Designing a nanobody against a Streptomyces SRPBCC domain protein

This site on a Streptomyces SRPBCC domain-containing protein poses a problem of mixed chemistry. Its strands combine greasy side chains with arginines, while a neighboring helix carries acidic and aromatic residues. A binder has to cover the oily parts without leaving buried polar groups unpaired.

The target sequence: MAVLQLLIRLPRPMGQVWPSLSTAEGLAAWLTPVDVLQPRLDGMVTLGELGTGRVTAWDVDRIAEYTVAGGGRLRFHLEPDGESGTLLRFTLDTDDSDDSDDESATEQRWSSRFDRLTELLAE

The starting nanobody: QVKLEESGGGLVQAGGSLRLSCAASGRTNSIYSMGWFRQTPGKERELVAAINDFEDSTHYADSVKGRFTISRDNAKSTVYLQMNSLKPEDTAVYYCAARLSLNGKLYWGPGTQVTVSS

This is the structural model for those sequences.
Amino acid sequence: MAVLQLLIRLPRPMGQVWPSLSTAEGLAAWLTPVDVLQPRLDGMVTLGELGTGRVTAWDVDRIAEYTVAGGGRLRFHLEPDGESGTLLRFTLDTDDSDDSDDESATEQRWSSRFDRLTELLAE
Amino acid sequence: QVKLEESGGGLVQAGGSLRLSCAASGRTNSIYSMGWFRQTPGKERELVAAINDFEDSTHYADSVKGRFTISRDNAKSTVYLQMNSLKPEDTAVYYCAARLSLNGKLYWGPGTQVTVSS
Repeated sequence: MAVLQLLIRLPRPMGQVWPSLSTAEGLAAWLTPVDVLQPRLDGMVTLGELGTGRVTAWDVDRIAEYTVAGGGRLRFHLEPDGESGTLLRFTLDTDDSDDSDDESATEQRWSSRFDRLTELLAE
Repeated sequence: QVKLEESGGGLVQAGGSLRLSCAASGRTNSIYSMGWFRQTPGKERELVAAINDFEDSTHYADSVKGRFTISRDNAKSTVYLQMNSLKPEDTAVYYCAARLSLNGKLYWGPGTQVTVSS
């Protein structure tokens, strides 16, 4: 089981970050095109090249988790960072840990995606 | 890319104190953990203290517990090492290190010399 954990500090309160993680339009702006997103536990979700699956955790303004074939389990967990910011704890669990040479590449891909999210929210 | 710059090293007599600082620049909003390592000639770098922001926890080497304190100023992305009750055995080059993910590579500062004389 491969686990990637990233911590991202964002300069917007949780309610302003949440739409970027919880809507098709929001995710498409920084992560991947989204064909389907039913925003509730057990809803269907299709995250472009990351795959299709289900919403496996949903707590509005706090937690969105998508478990998709190919992409694995993607967990976005928000906490306050002072009065005006957000701590985003991202966890990725994948089924295939045999590709250990790809761990650095996976980190770089997700770091780049979160750079885009950070730029988007800094405006 | 994270750049790290240490300061606060120097010469001090045994029993004395020093405070090391490490200022991070670059992708500072993405730092997973920061810490201090030290190295004496002919030995490998050893972990001294670390802060893990993902788990909101700290860790210390047994040889420094109760004497050293790691802390952080998140507003400036600076980590500190308060070093009290210094011993000649604490003499080493101290390196600041940072990591952007659980198993990511370590980014290193250039190091700062701490010399404890008896």

Residues are numbered sequentially along each chain, not by an antibody scheme. Every structure and binding change here is computed rather than measured. Each design mutates the nanobody's parent sequence, meaning the best version so far, and is compared with it.

The first design combines R27K and F54P. In CDR1, R27 forms a salt bridge with target D115. In CDR2, F54 lies against target Q5, L6 and R89, and its backbone hydrogen-bonds to R89. Would you expect these mutations to loosen the binder's hold?

Result: Yes, the predicted hold is far looser. No reliable docking emerges. Lysine has less reach than arginine, and proline removes the aromatic ring while constraining the backbone, so either could be responsible.

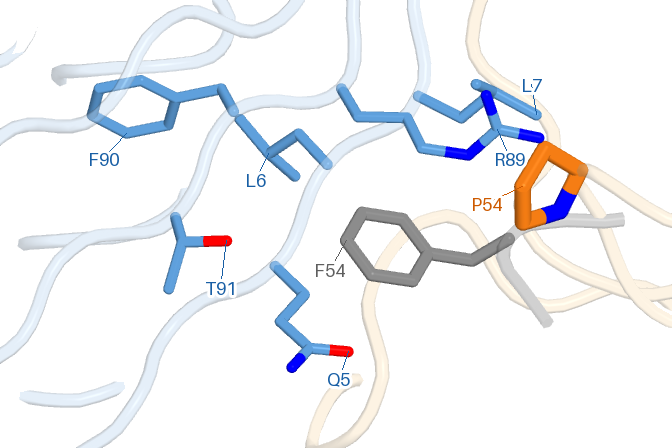
F54P overlaid on the parent's pose near target Q5, L6 and R89, with the old side chain gray, the new one orange and target residues blue. Each close-up shows one of several predicted models, with close polar atoms joined by dashes; a bond that most other predictions lack is treated as absent in the text.

Next come N29F and D53W. N29 in CDR1 pairs backbone to backbone with target R9, rests against it and hydrogen-bonds to target T118. D53 in CDR2 forms a salt bridge with the same arginine. Do these mutations give better affinity than the parent has?

Result: No, predicted affinity is much poorer, and the binder's placement becomes uncertain. Replacing two small polar partners of R9 with bulky rings plausibly crowds the arginine and strands its charge.

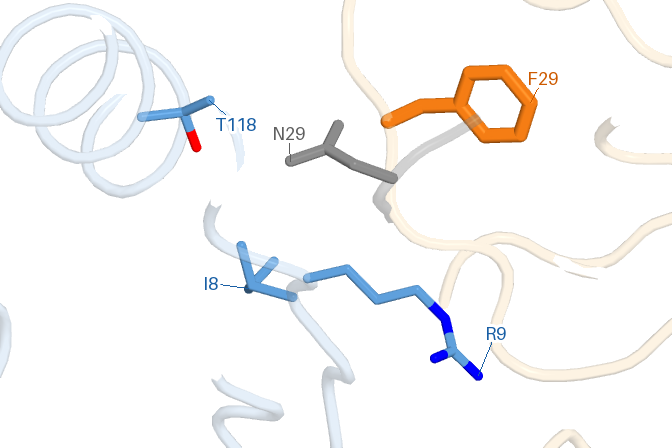
N29F overlaid on the parent's pose beside target I8, R9 and T118.

Suppose we swap in F54D alone, putting an acid where the ring meets target Q5, L6 and R89. Would that be an upgrade for binding?

Result: No, it is a large predicted downgrade, with no dependable model of the complex. Although R89 offers a positive charge, this spot probably needs the broad nonpolar face of a ring.

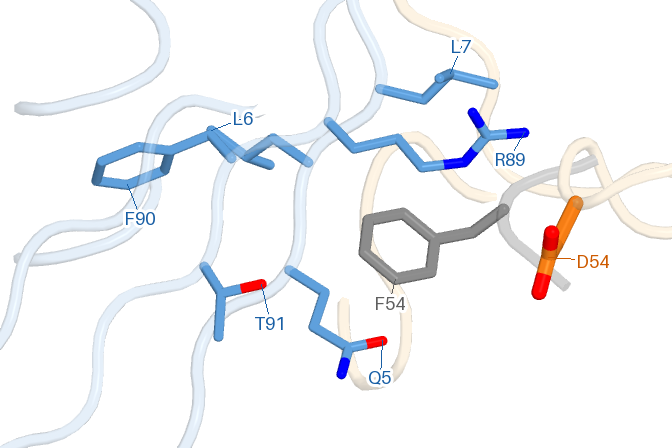
F54D overlaid on the parent's pose near target Q5, L6 and R89.

Now take S30F with I31L in CDR1. S30 only grazes target L7 and I8, and I31 just brushes L7. The claim is that this pair would impair recognition of the target. True?

Result: Not true; predicted recognition improves, and this design becomes the parent sequence. F30 settles against target I8, S111 and F114. L31 pairs its backbone with target L7 and contacts L7, R9 and L87. Nearby, the binder's N29 gains a hydrogen bond to target D115, while its Y32 loses one to Q5. Extra buried nonpolar surface likely helps, though this design cannot apportion the credit.

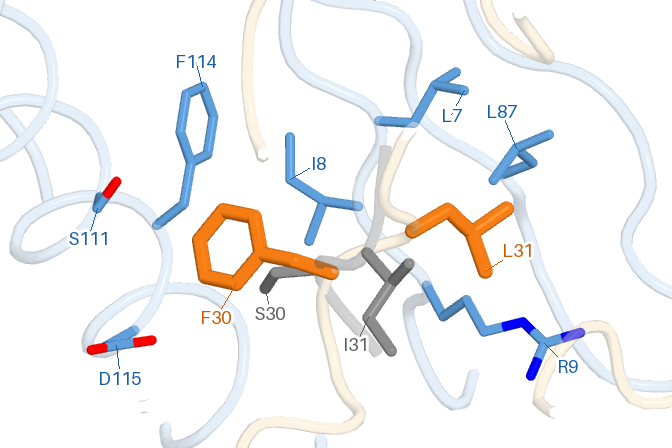
S30F and I31L among target L7, I8, R9, L87, S111 and F114.

F30W enlarges the ring that touches target I8, S111 and F114. It comes with S101D in CDR3, where the serine sits loosely by target L4, Q5, L6 and E107. Is this variant going to bind worse?

Result: Yes, far worse in the prediction, which finds no convincing bound arrangement. Tryptophan may be too large for the space between strand and helix, or the aspartate may repel E107.

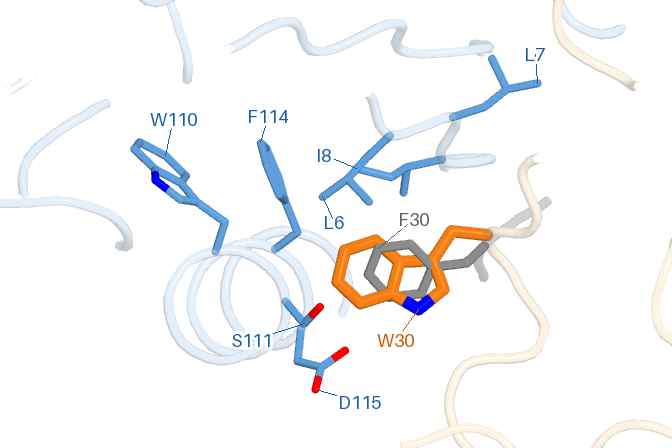
F30W with target I8, W110, S111 and F114.

R27S takes away the arginine that pairs with target D115. How would it change the binder's engagement?

Result: Predicted engagement weakens sharply, and the docking is no longer trustworthy. Serine is short and neutral, so the lost salt bridge is the likely cause.

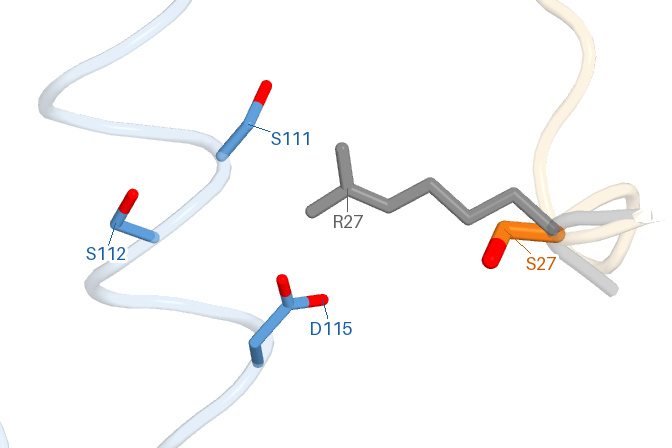
R27S overlaid on the parent's pose near target S111, S112 and D115.

The next design pairs L31I with D53V. L31 contacts target L7, R9 and L87, and in this parent the backbone of D53 hydrogen-bonds to target R89. Would you expect the hold to loosen?

Result: Yes, the computed hold loosens greatly, leaving the binder without a well-defined position. Both new side chains branch close to the backbone, which could reshape their loops, and valine also removes a negative charge near the target's arginines.

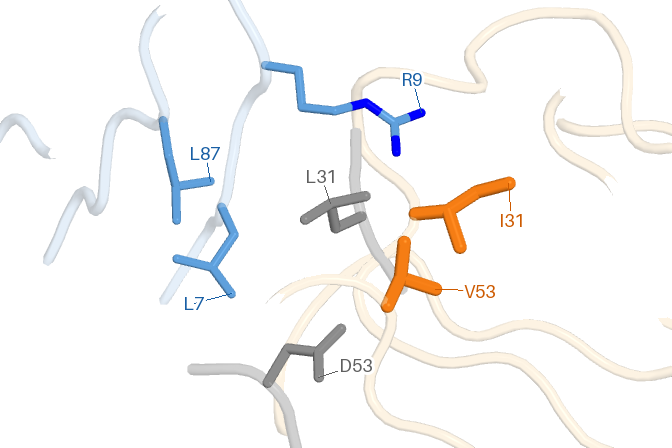
The L31I and D53V design with target L7, R9 and L87.

F30S with L31F moves the aromatic ring one place along CDR1. F30 currently meets target I8, S111 and F114, and L31 meets L7, R9 and L87. Does this give better affinity than the parent has?

Result: No, modelled affinity is far poorer. The binder shifts, S30 only skims target R9, and F31 finds no stable contact. The binder's N29 also loses its backbone pairing with R9. A ring at 31 apparently cannot stand in for one at 30.

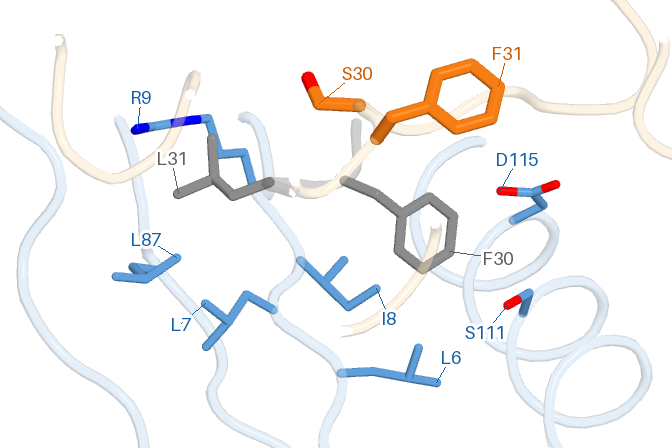
F30S and L31F near target L7, I8, R9, L87 and S111.

Suppose we make L31I by itself, replacing the leucine that pairs with target L7 and leans on R9 and L87. Would that be an upgrade?

Result: Yes, a large predicted upgrade, and this is the new parent sequence. The backbone of I31 hydrogen-bonds to target R9. The binder's N29 rests against R9 again, Y32 regains its bond to Q5, and F30 trades contact with S111 for D115. Isoleucine touches less than leucine did, so it may work by setting the loop's shape. This also points to D53V as the problem in the earlier pairing.

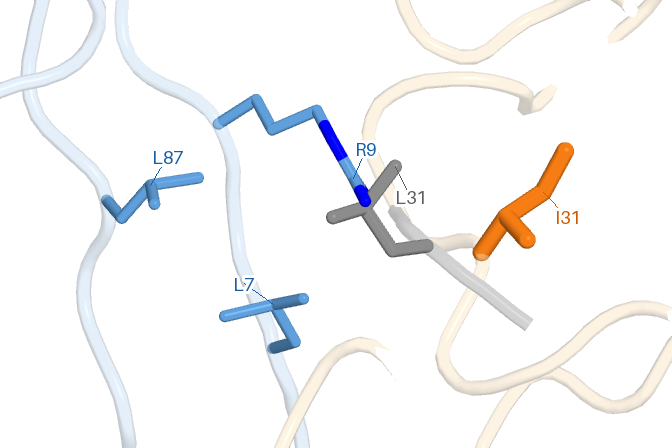
L31I beside target L7, R9 and L87.

In CDR3, L100 makes only glancing contact with target L6. The claim is that L100R would impair recognition. True?

Result: True, predicted recognition is badly impaired. R100 approaches target Q5, L6, E107 and S111 but forms no salt bridge. The contacts do not explain so large a drop, though leucine may help support the loop.

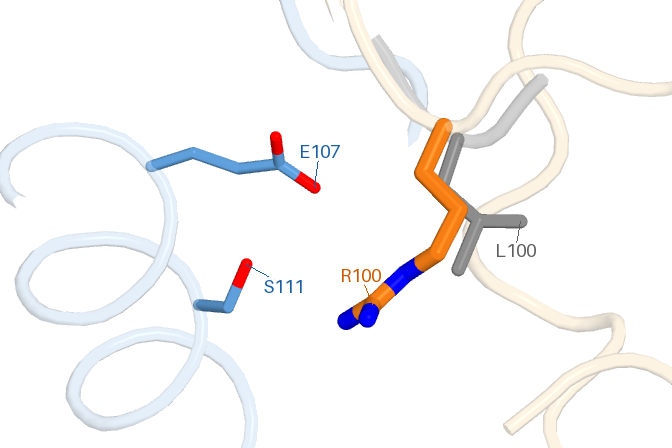
L100R near target E107 and S111.

L100I keeps the size and greasiness of that leucine at the edge of target L6 but moves its branch point. Is this variant going to bind worse?

Result: Yes, it is predicted to bind much worse. I100 actually gains contact with target L6 and E107, but CDR1 rearranges: N29 stops resting against target R9, and I31 loses its bond to R9. Leucine's particular shape may keep the neighboring loops in register, which would fit the arginine result too.

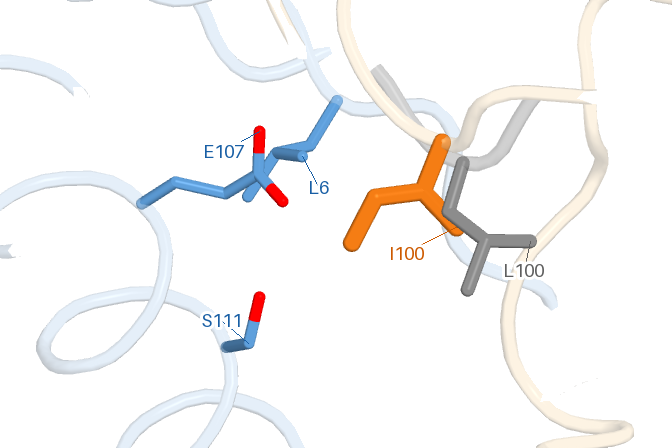
L100I with target L6, E107 and S111.

N29F now appears alone, replacing the asparagine that lies against target R9 and pairs with its backbone. How would it change engagement?

Result: Computed engagement is far weaker, with no credible docking. Phenylalanine could in principle make the same backbone bond, so its bulk or its lack of a polar amide is the likelier trouble.

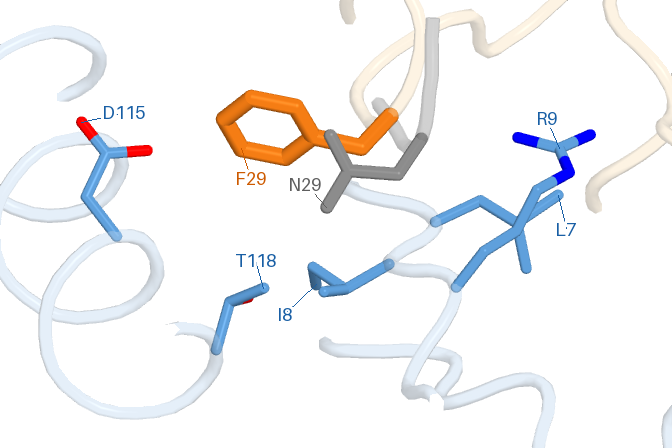
N29F near target I8, R9, D115 and T118.

Y32F and D53N are both conservative mutations. Y32 lies against target Q5 and hydrogen-bonds to it, while D53 has a salt bridge to target R9 and a bond from its backbone to R89. Would you expect the hold to loosen?

Result: Yes, the predicted hold loosens considerably. F32 still contacts target Q5 and adds L6, but the hydrogen bond is gone. N53 only brushes target L7 and R9, and the binder's I31 loses its bond to R9. The missing hydroxyl, the missing charge or both could be to blame.

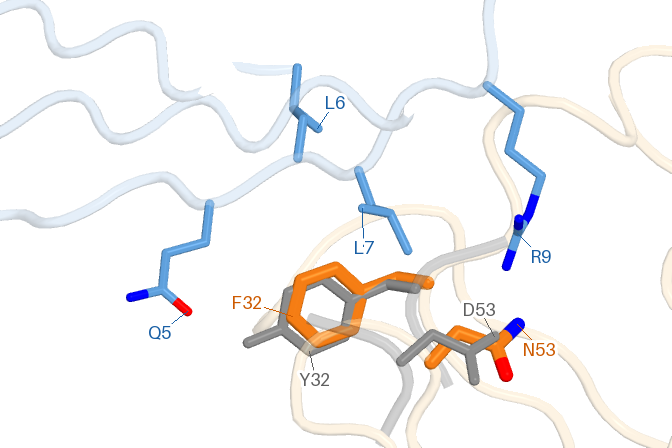
Y32F and D53N with target Q5, L6, L7 and R9.

N29A shrinks the side chain that rests against target R9 to a methyl group. Does it give better affinity than the parent has?

Result: No, expected affinity is much poorer, and the complex cannot be modelled reliably. Since both smaller and larger nonpolar replacements fare badly, asparagine's amide or its backbone preferences probably matter.

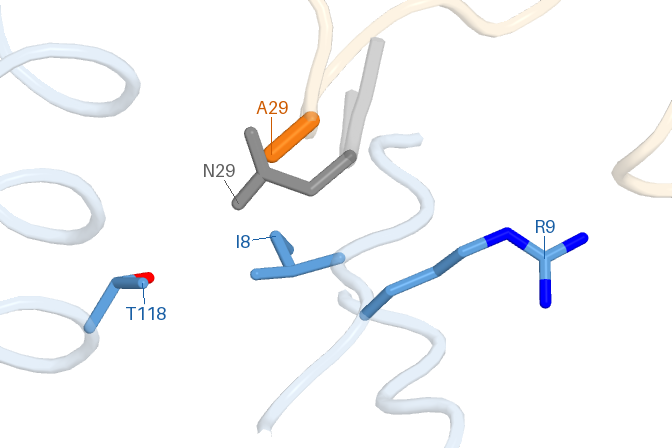
N29A overlaid on the parent's pose beside target I8, R9 and T118.

Suppose we swap in F54S, exchanging the ring against target Q5, L6 and R89 for a small hydroxyl side chain. Would that be an upgrade?

Result: No, it is a steep predicted downgrade. S54 keeps only faint contact with target R89, the binder shifts, and its I31 and Y32 lose their bonds to R9 and Q5. As with aspartate, losing the ring seems to remove an anchor.

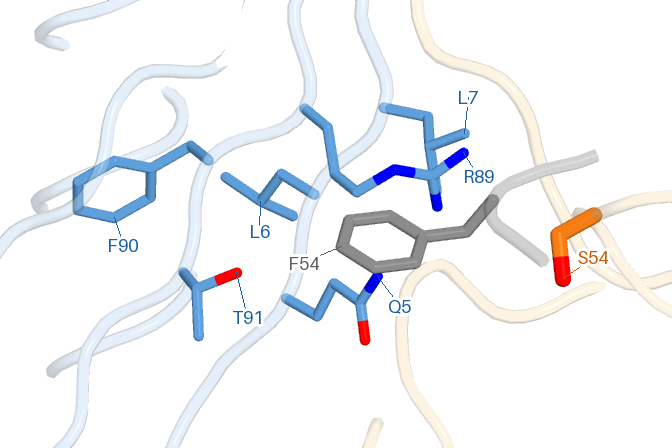
F54S near target Q5, L6 and R89.

The best design overall is the parent left by the lone L31I mutation: QVKLEESGGGLVQAGGSLRLSCAASGRTNFIYSMGWFRQTPGKERELVAAINDFEDSTHYADSVKGRFTISRDNAKSTVYLQMNSLKPEDTAVYYCAARLSLNGKLYWGPGTQVTVSS

Because position 31 has returned to isoleucine, it differs from the start only by S30F. That mutation therefore accounts for its far better predicted binding, and its interface is modelled with confidence.

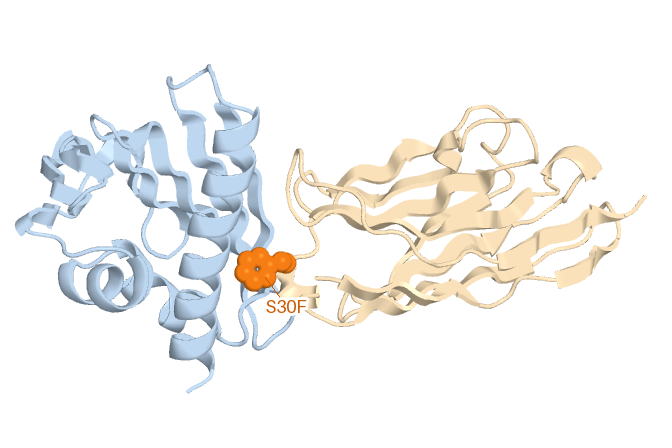
The final complex, with the target pale blue, the binder pale orange and the side chain that differs from the start shown as orange spheres.

For this target, the predictions favor two aromatic anchors on the binder: F30 against target I8, F114 and D115, and F54 against target Q5, L6 and R89. Around target R9 they favor asparagine at 29, isoleucine at 31 and aspartate at 53, with arginine at 27 to pair with target D115. The binder's Y32 and L102 hold target Q5 and its S101 hydrogen-bonds to E107, although none of these three is tested alone. Leucine is preferred at 100 despite its slight contact.

The predictions argue against small polar residues at either anchor, nonpolar replacements at 29, and removing the charge at 27 or 53. Even swaps between leucine and isoleucine deserve caution, since they can add local contact while disturbing the modelled interactions with target R9.